Editing a helical minibinder against a bacterial coiled-coil protein

Target, a coiled coil domain-containing protein from Pseudomonadota: MNDNTNASSNGNRNEFIDRMKERLDDLDEKIEELKQKGDKLEGEAKKEYENRLHDLREKRREAKRKLDDVQSASEEKWQQFKDEAEHAWNALGNSFNYFKSHFK

Starting binder: NEEEEKEKLIELLRIFFTMFLFQLRIEKIIAIQEYKEEAEEEGEEENVEEIAEEMSEAFDEYIESVRKHKERILDILSNQ

Here is the predicted structure of the unmutated complex.
Amino acid sequence: MNDNTNASSNGNRNEFIDRMKERLDDLDEKIEELKQKGDKLEGEAKKEYENRLHDLREKRREAKRKLDDVQSASEEKWQQFKDEAEHAWNALGNSFNYFKSHFK
Amino acid sequence: NEEEEKEKLIELLRIFFTMFLFQLRIEKIIAIQEYKEEAEEEGEEENVEEIAEEMSEAFDEYIESVRKHKERILDILSNQ
């Protein structure tokens, strides 16, 4: 329930961090799905797929480390930043779902 | 300091956008391959390469639009 945050406030200061962690978990599931689909690839396509998958996994590790680094800093200073970042990320998710619907 | 903390938050978002862009490139490879496999299984191999090229162009346009959106958002946040 998105409305149970009654303070709309500093009382849940880690909500953005928690949602970003959830996005990493969702990415882990997506990586496994992509790996299973990529097992069928051959030749140049498989090589490119393996390189891009390696890049994604490395960036995911970097994202985790940076998320931990931000959590150890002052959380109150980023509050005004959080709303804009969350809105941008939600818009990306919606736009990708819309884009994918053109191929199914 | 406060500028340093702001830069950490901006860099975090940049990293997450970059992950999404990397994911999209993999999605592109997989989607094109799945189309080609379906066409082969159905014996419908006419225009396969033309359609795959159209899919590739659509993905590239979308990926570029996401990259541009990333730069716009990061620029806005840098100026706050």
């Amino acid at each position: 329930m998105n409305d149970n945050t009654n303070a709309s406030s500093n009382g849940n200061r880690n909500e953005f961090i928690d949602r970003m962690k959830e996005r990493l978990d969702d990415l882990d599931e997506k990586i496994e799905e992509l790996k299973q689909k990529g097992d069928k690839l051959e030749g140049e396509a498989k090589k490119e797929y393996e390189n891009r998958l390696h890049d994604l996994r490395e960036k995911r590790r970097e994202a985790k480390r940076k998320l931990d680094d931000v959590q150890s800093a002052s959380e109150e200073k980023w509050q005004q930043f959080k709303d804009e970042a969350e809105h941008a990320w939600n818009a990306l998710g919606n736009s990708f779902n819309y884009f994918k619907s053109h191929f199914k | 300091n406060e500028e340093e903390e702001k830069e950490k938050l901006i860099e975090l978002l940049r990293i997450f956008f970059t992950m999404f862009l990397f994911q999209l490139r993999i999605e592109k490879i997989i989607a094109i391959q799945e189309y080609k496999e379906e066409a082969e299984e159905e014996g419908e191999e006419e225009n396969v390469e033309e359609i795959a090229e159209e899919m590739s162009e659509a993905f590239d346009e979308y990926i570029e639009s996401v990259r541009k959106h990333k730069e716009r958002i990061l620029d806005i946040l840098s100026n706050q």

The site was mostly helical, with hydrophobic residues such as the target's Leu56, Val70, Phe81, Trp89 and Phe96 flanked by charged ones. The binder's first helix made most of the contacts, while its second lay along the target from Phe81 to Phe103. Nothing was measured: all structures and outcomes here came from computational prediction. Each trial edited the current lead, initially the starting binder, and was compared with it.

Trial 1. With methionine in place of Phe20 and valine in place of Ile76, predicted affinity fell. In the binder's first helix, Phe20 had touched the target's Trp89, Leu92 and Phe96, and methionine kept only the first two. Position 76, in the second helix, had no steady contact either way. Neither edit could be blamed separately, and both were dropped.

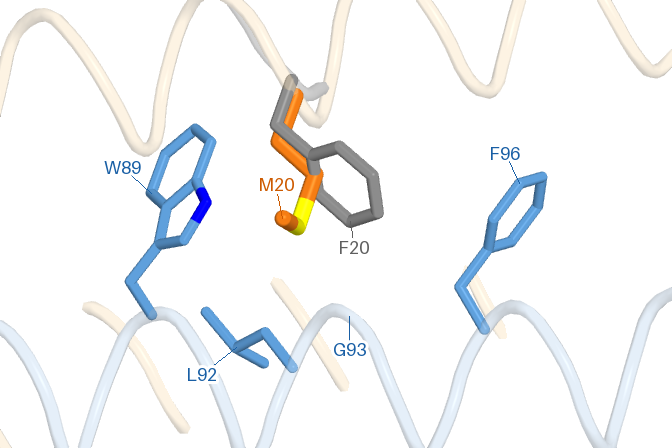
Methionine in place of Phe20 near target Trp89, Leu92 and Phe96, with the old side chain gray, the new one orange and target residues blue. The close-ups each come from a single predicted structure, whose polar contacts are dashed; the text follows the consensus of the predictions, so the two can differ.

Trial 2. What glutamine in place of Glu34 and phenylalanine in place of Leu77 did, basically, was leave predicted binding about where it was. Neutral glutamine gave up a salt bridge to target Lys37, while phenylalanine met target Phe81 and Glu84 just as leucine had. The bridge may have been worth little, unless the larger ring compensated. The current lead stayed.

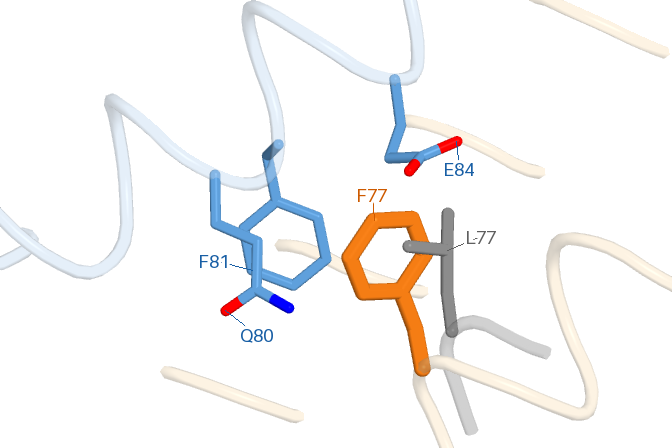
Phenylalanine in place of Leu77, beside target Gln80, Phe81 and Glu84.

Trial 3. Following methionine in place of Ile30 and glutamine in place of Glu37, the modelled complex was less stable. Ile30 had rested against target Leu34 and Lys37; the longer methionine left Leu34 and reached Leu41 and Tyr49. Glutamine lost a glancing contact with target Lys40. Binder Met19, Phe20 and Glu27 also shed contacts, so the extra reach may have disturbed the helix's seating. Neither edit was kept.

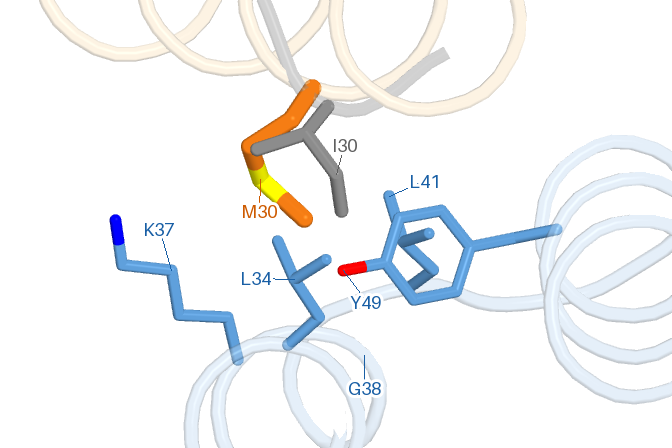
Methionine in place of Ile30, among target Leu34, Lys37, Leu41 and Tyr49.

Trial 4. The variant with glutamine in place of both Lys8 and Ile26 was predicted to associate far less readily, and could not be placed reliably on the target. Lys8 had only grazed target Lys66, Asp69 and Val70, whereas Ile26 had nestled among Leu34, Tyr49, Arg52, Leu53 and Leu56. A polar amide could be costly there, but the pairing left the cause open. Both edits were discarded.

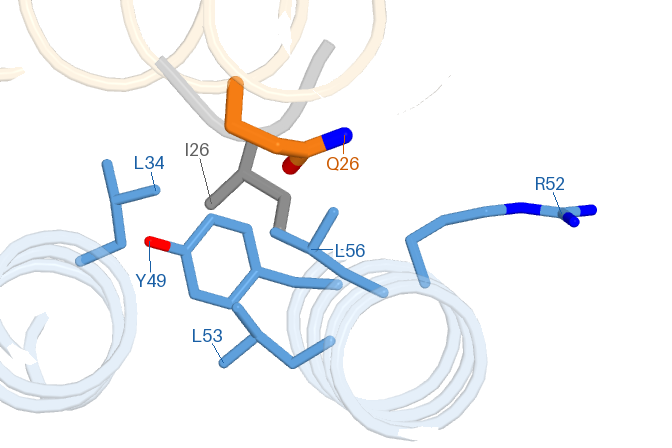
Glutamine in place of Ile26, with target Leu34, Tyr49, Arg52, Leu53 and Leu56.

Trial 5. Given asparagine in place of Lys8 and tyrosine in place of Phe16, the binder was expected to bind more weakly. Asparagine hydrogen-bonded to target Lys66. Tyrosine kept the ring's contacts with target Met20, Leu24, Ala63 and Trp89, adding Arg23 and a hydrogen bond to the Met20 backbone. These gains did not explain the decline, though burying a hydroxyl can cost more than its bond repays. The current lead stood.

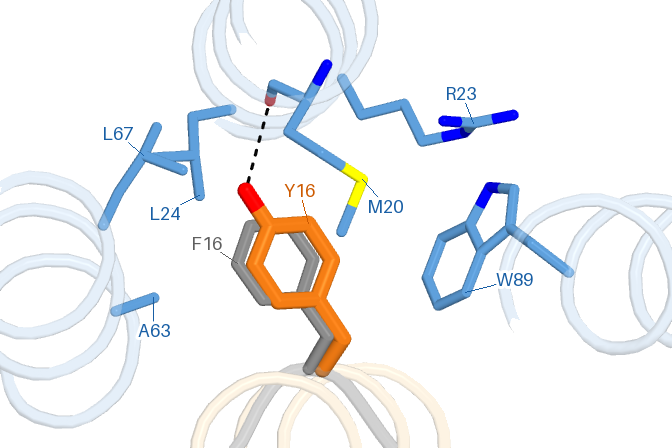
Tyrosine in place of Phe16, near target Met20, Arg23, Leu24, Ala63 and Trp89.

Trial 6. If tested, methionine in place of Leu12, glutamine in place of Glu34 and asparagine in place of Ala58 would be expected to come out far behind the current lead. No trustworthy bound structure emerged. Leu12 had lain against target Lys66, Leu67 and Val70, and Ala58, in the second helix, against Phe99. Since the Glu34 edit had been tolerated in trial 2, suspicion fell on these two hydrophobic contacts. Nothing was kept.

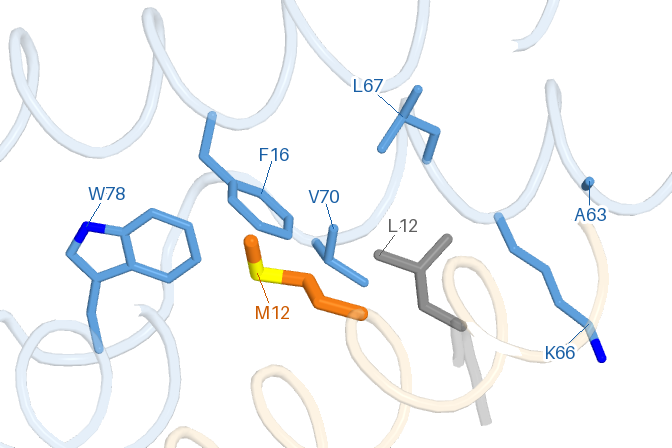
Methionine in place of Leu12, beside target Lys66, Leu67 and Val70.

Trial 7. With methionine in place of both Lys8 and Leu13, and aspartate in place of Glu11, computed affinity dropped sharply. Yet Met8 settled against target Asp69 and Val70, and Met13 added Trp89 to leucine's partners, Phe81 and Ala85. Asp11 formed a salt bridge with target Lys66 and escaped the like charge of Glu62. The contacts offered no explanation, although aspartate's poor helix propensity may have mattered. All three edits were dropped.

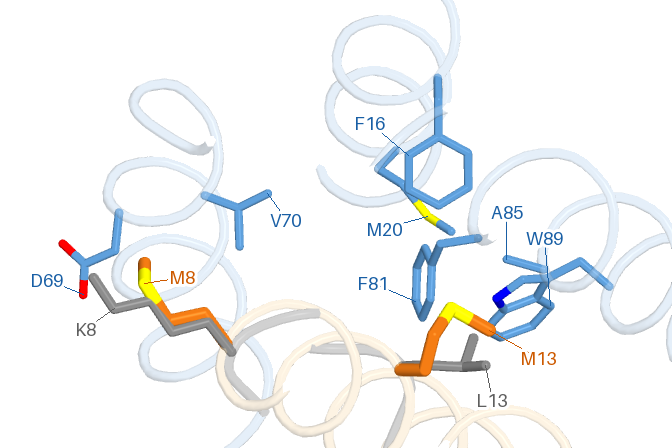
Methionine in place of Leu13 and Lys8, with target Asp69, Val70, Phe81, Ala85 and Trp89.

Trial 8. What isoleucine in place of Phe20 and leucine in place of Ile29 did was greatly reduce predicted binding. Leu29 preserved the contacts with target Glu48 and Tyr49, but Ile20 held only Trp89, losing Leu92 and Phe96. Binder Ile26 also left target Leu56, and the Glu34 salt bridge broke, though Glu37 gained one. Isoleucine's branching near the backbone may have fitted poorly. The current lead was unchanged.

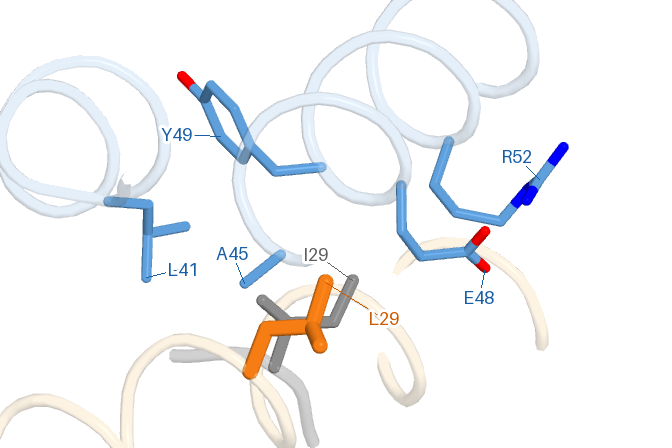
Leucine in place of Ile29, near target Glu48, Tyr49 and Arg52.

Trial 9. Following glutamine in place of Leu9 and methionine in place of Ile76, the complex was predicted to be far less stable, with no dependable docking position. Leu9 had sat against target Val70, Trp78 and Phe81, while Ile76 had no steady partner. A polar amide in that greasy patch was the likelier cause. Both edits were abandoned.

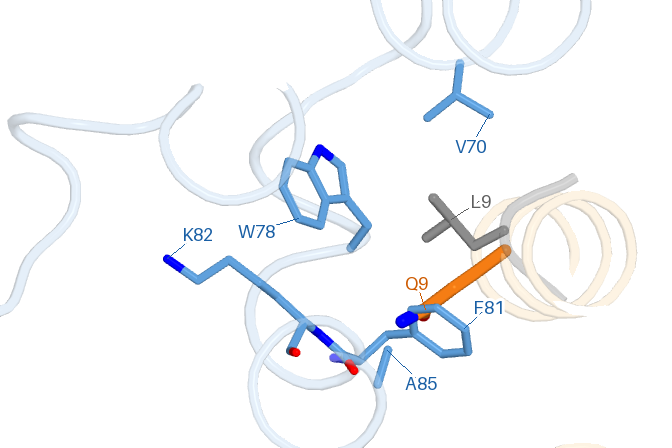
Glutamine in place of Leu9, overlaid on the earlier design's pose near target Val70, Trp78 and Phe81.

Trial 10. The variant with alanine in place of both Ile15 and Phe20, and glutamine in place of His69, was predicted to associate more readily. Ala15 kept target Ala63 and Lys66 but released Lys59 and Glu62. Ala20 merely brushed target Leu92, and Gln69 lost histidine's faint contact with it. Meanwhile, binder Gln23 gained target Leu27 and Leu56, Glu37 formed a salt bridge with target Lys40, and Glu11 no longer sat near target Glu62. Smaller side chains perhaps let the helix settle better, though no edit could take individual credit. This became the current lead.

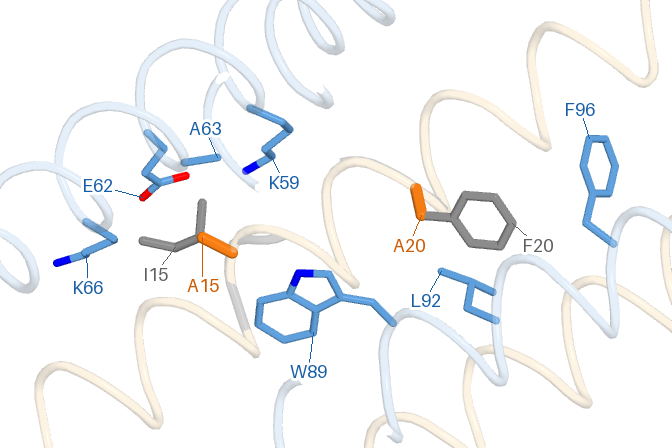
Alanine in place of Ile15 and Phe20, with target Lys59, Glu62, Ala63, Lys66, Trp89, Leu92 and Phe96.

Trial 11. Given glutamate in place of Leu12, glutamine in place of Glu37 and leucine in place of Tyr62, the binder was expected to bind much more weakly, and its placement was uncertain. The edits put a charge where leucine had met target Leu67 and Val70, removed the acid paired with Lys40, and took away a ring that had packed against Ser95, Phe96 and Phe99 while hydrogen-bonding to the first two. Any of these could have hurt, and none was kept.

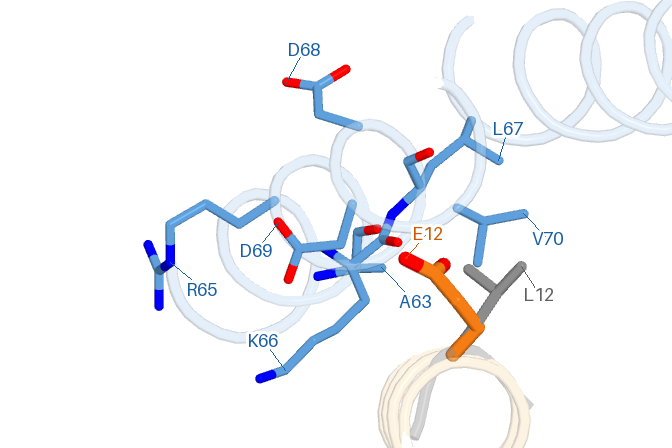
Glutamate in place of Leu12, overlaid on the earlier design's pose near target Lys66, Leu67 and Val70.

Trial 12. Tryptophan in place of Gln23, isoleucine in place of Phe59 and leucine in place of Tyr62 were together predicted to finish far behind the current lead. Trp23 added target Lys30 and Phe96 to glutamine's contacts, and Ile59 touched Phe103 as well as Phe99. Leu62, however, retained only target Phe99 and, lacking a hydroxyl, lost the hydrogen bonds to Ser95 and the Phe96 backbone. That was the most visible damage, though tryptophan's bulk was also suspect. The edits were dropped.

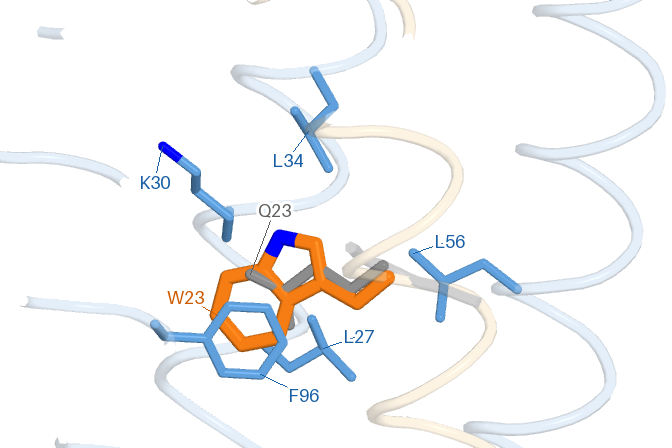
Tryptophan in place of Gln23, among target Leu27, Lys30, Leu56 and Phe96.

Trial 13. With tyrosine in place of Lys8 and glutamine in place of Glu34, predicted affinity fell steeply and no convincing complex formed. Lys8 had been touching target Asp69, a natural neighbour for a positive charge, and Glu34 had paired with Lys37. Trial 2 made the tyrosine the stronger suspect, although that comparison involved an earlier lead. Neither edit survived.

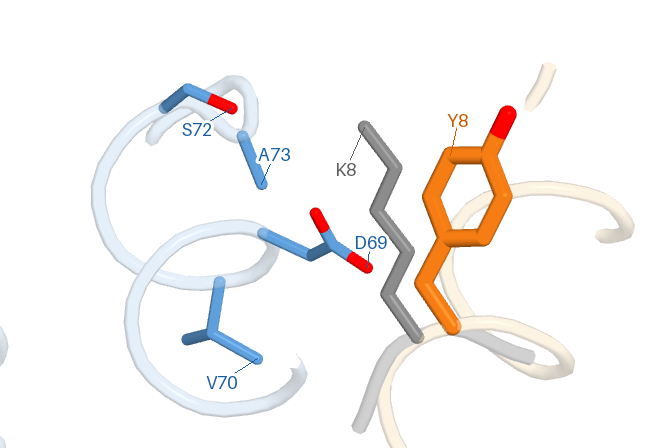
Tyrosine in place of Lys8, overlaid on the earlier design's pose near target Asp69, Val70 and Ala73.

Trial 14. What tyrosine in place of Phe17, tryptophan in place of Leu24 and glutamine in place of Ile26 did was leave modelled binding roughly unchanged. Tyr17 added a hydrogen bond to the backbone of target Ala88, and Trp24 reached Leu92 as well as Phe96. Gln26 lost target Leu56 but kept its other neighbours and hydrogen-bonded to the Tyr49 backbone. So glutamine could be accommodated here despite trial 4, perhaps helped by the other edits. The current lead remained.

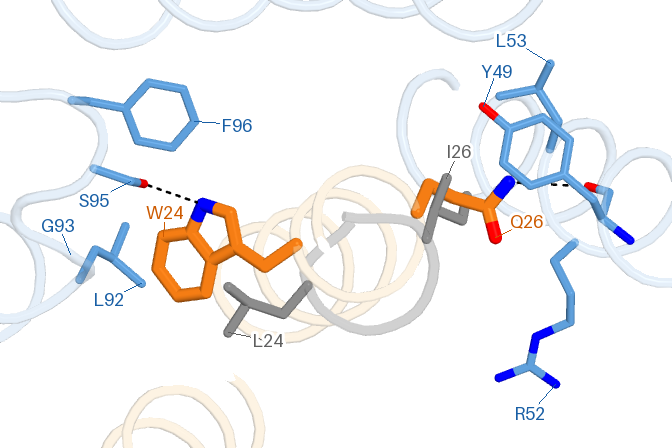
Glutamine in place of Ile26 and tryptophan in place of Leu24, with target Tyr49, Arg52, Leu53, Leu92 and Phe96.

Trial 15. Following valine in place of both Leu12 and Leu77, and methionine in place of Gln23, the computed complex was less stable. Val12 kept leucine's three partners, but Met23 lost target Leu27 and Val77 lost Phe81. Valine is shorter than leucine and less comfortable in helices, so looser packing was plausible. These edits were set aside.

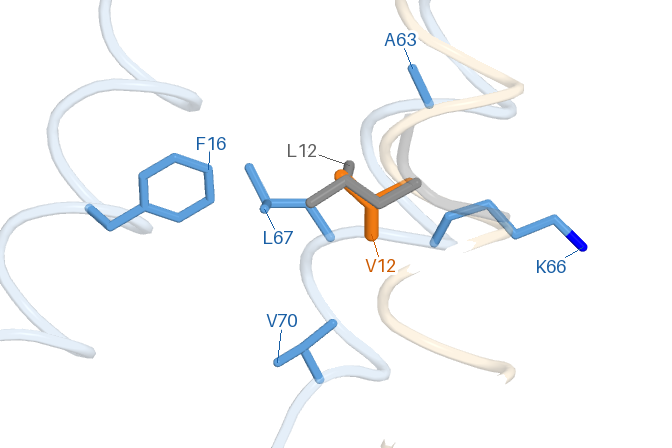
Valine in place of Leu12, beside target Lys66, Leu67 and Val70.

Trial 16. The variant with serine in place of Asn1 and leucine in place of Glu5 was predicted to associate more readily. Position 1, ahead of the first helix, had no steady contact before or after. Glu5 had touched target Ala73, whereas leucine packed against Trp78, and binder Lys8 picked up Ala73. Extending the hydrophobic contact beside binder Leu9 probably helped, though the serine was not tested separately. This became the current lead.

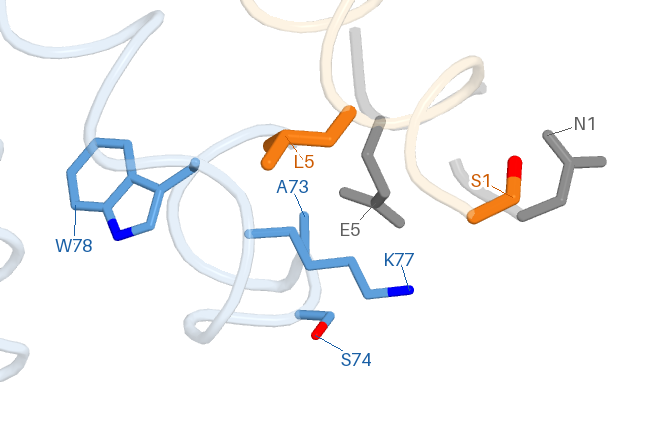
Leucine in place of Glu5 and serine in place of Asn1, with target Ala73, Ser74, Lys77 and Trp78.

Trial 17. Given isoleucine in place of Thr18 and valine in place of Gln23, the binder was expected to bind more weakly. Ile18 touched only target Lys59, as threonine had. Val23 kept target Leu56 but traded Leu27 for Lys30, and binder Ala15, Glu34 and Met55 each lost a contact. Glutamine's length and polar tip may have suited this spot better. Both edits were dropped.

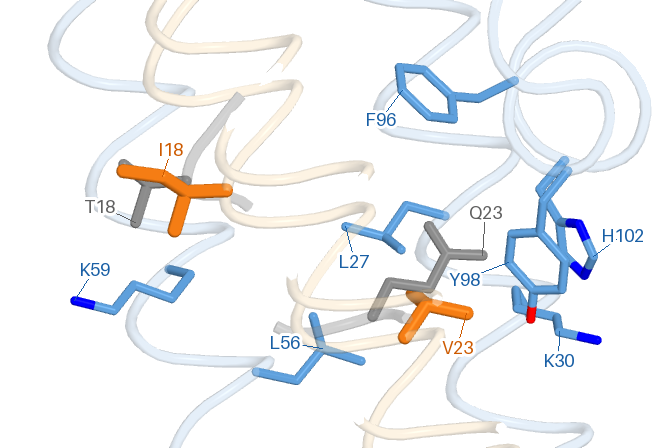
Valine in place of Gln23 and isoleucine in place of Thr18, with target Leu27, Lys30, Leu56 and Lys59.

Trial 18. If tested, glutamate in place of Leu9 and arginine in place of Gln69 would be expected to trail the current lead badly. Arginine gained a hydrogen bond to target His87, but glutamate lost Trp78 and only skimmed Val70 and Phe81. Binder Leu5 also came off target Trp78. As in trial 9, a polar group at position 9 apparently disrupted this hydrophobic cluster. Neither edit was kept.

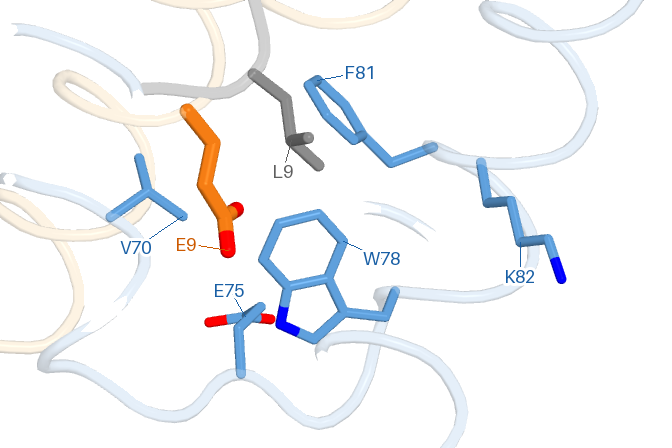
Glutamate in place of Leu9, near target Val70, Trp78 and Phe81.

The best design overall came from trial 16 and carried Ser1, Leu5, Ala15, Ala20 and Gln69. Its interface was modelled confidently, and its predicted binding was far better than the starting binder's.

Final binder: SEEELKEKLIELLRAFFTMALFQLRIEKIIAIQEYKEEAEEEGEEENVEEIAEEMSEAFDEYIESVRKQKERILDILSNQ

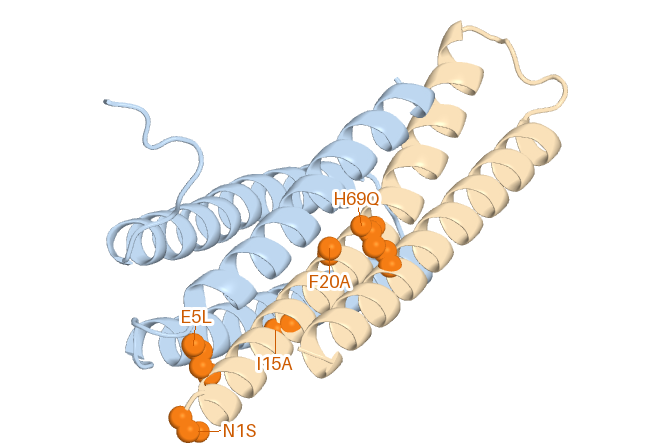
The final complex, with the target pale blue, the binder pale orange and side chains that differ from the start as orange spheres.

For this target, the predictions favored leucines at binder positions 5, 9 and 12, covering target Leu67, Val70, Trp78 and Phe81. Further along, binder Phe16, Met19 and Ile26 supplied broad hydrophobic packing, although glutamine was tolerated at 26 in one combination. Alanines were favored together at 15 and 20, and glutamine at 23. On the second helix, the preference was for Tyr62, whose ring and hydroxyl engaged target Ser95, Phe96 and Phe99.

The predictions argued against polar or charged residues at binder position 9, leucine at 62, and the replacements tried for Lys8, Leu12 and Gln23. Every trial combined edits, so these preferences remain inferences. Extra contacts alone were a poor guide, as several variants gained them while losing predicted affinity.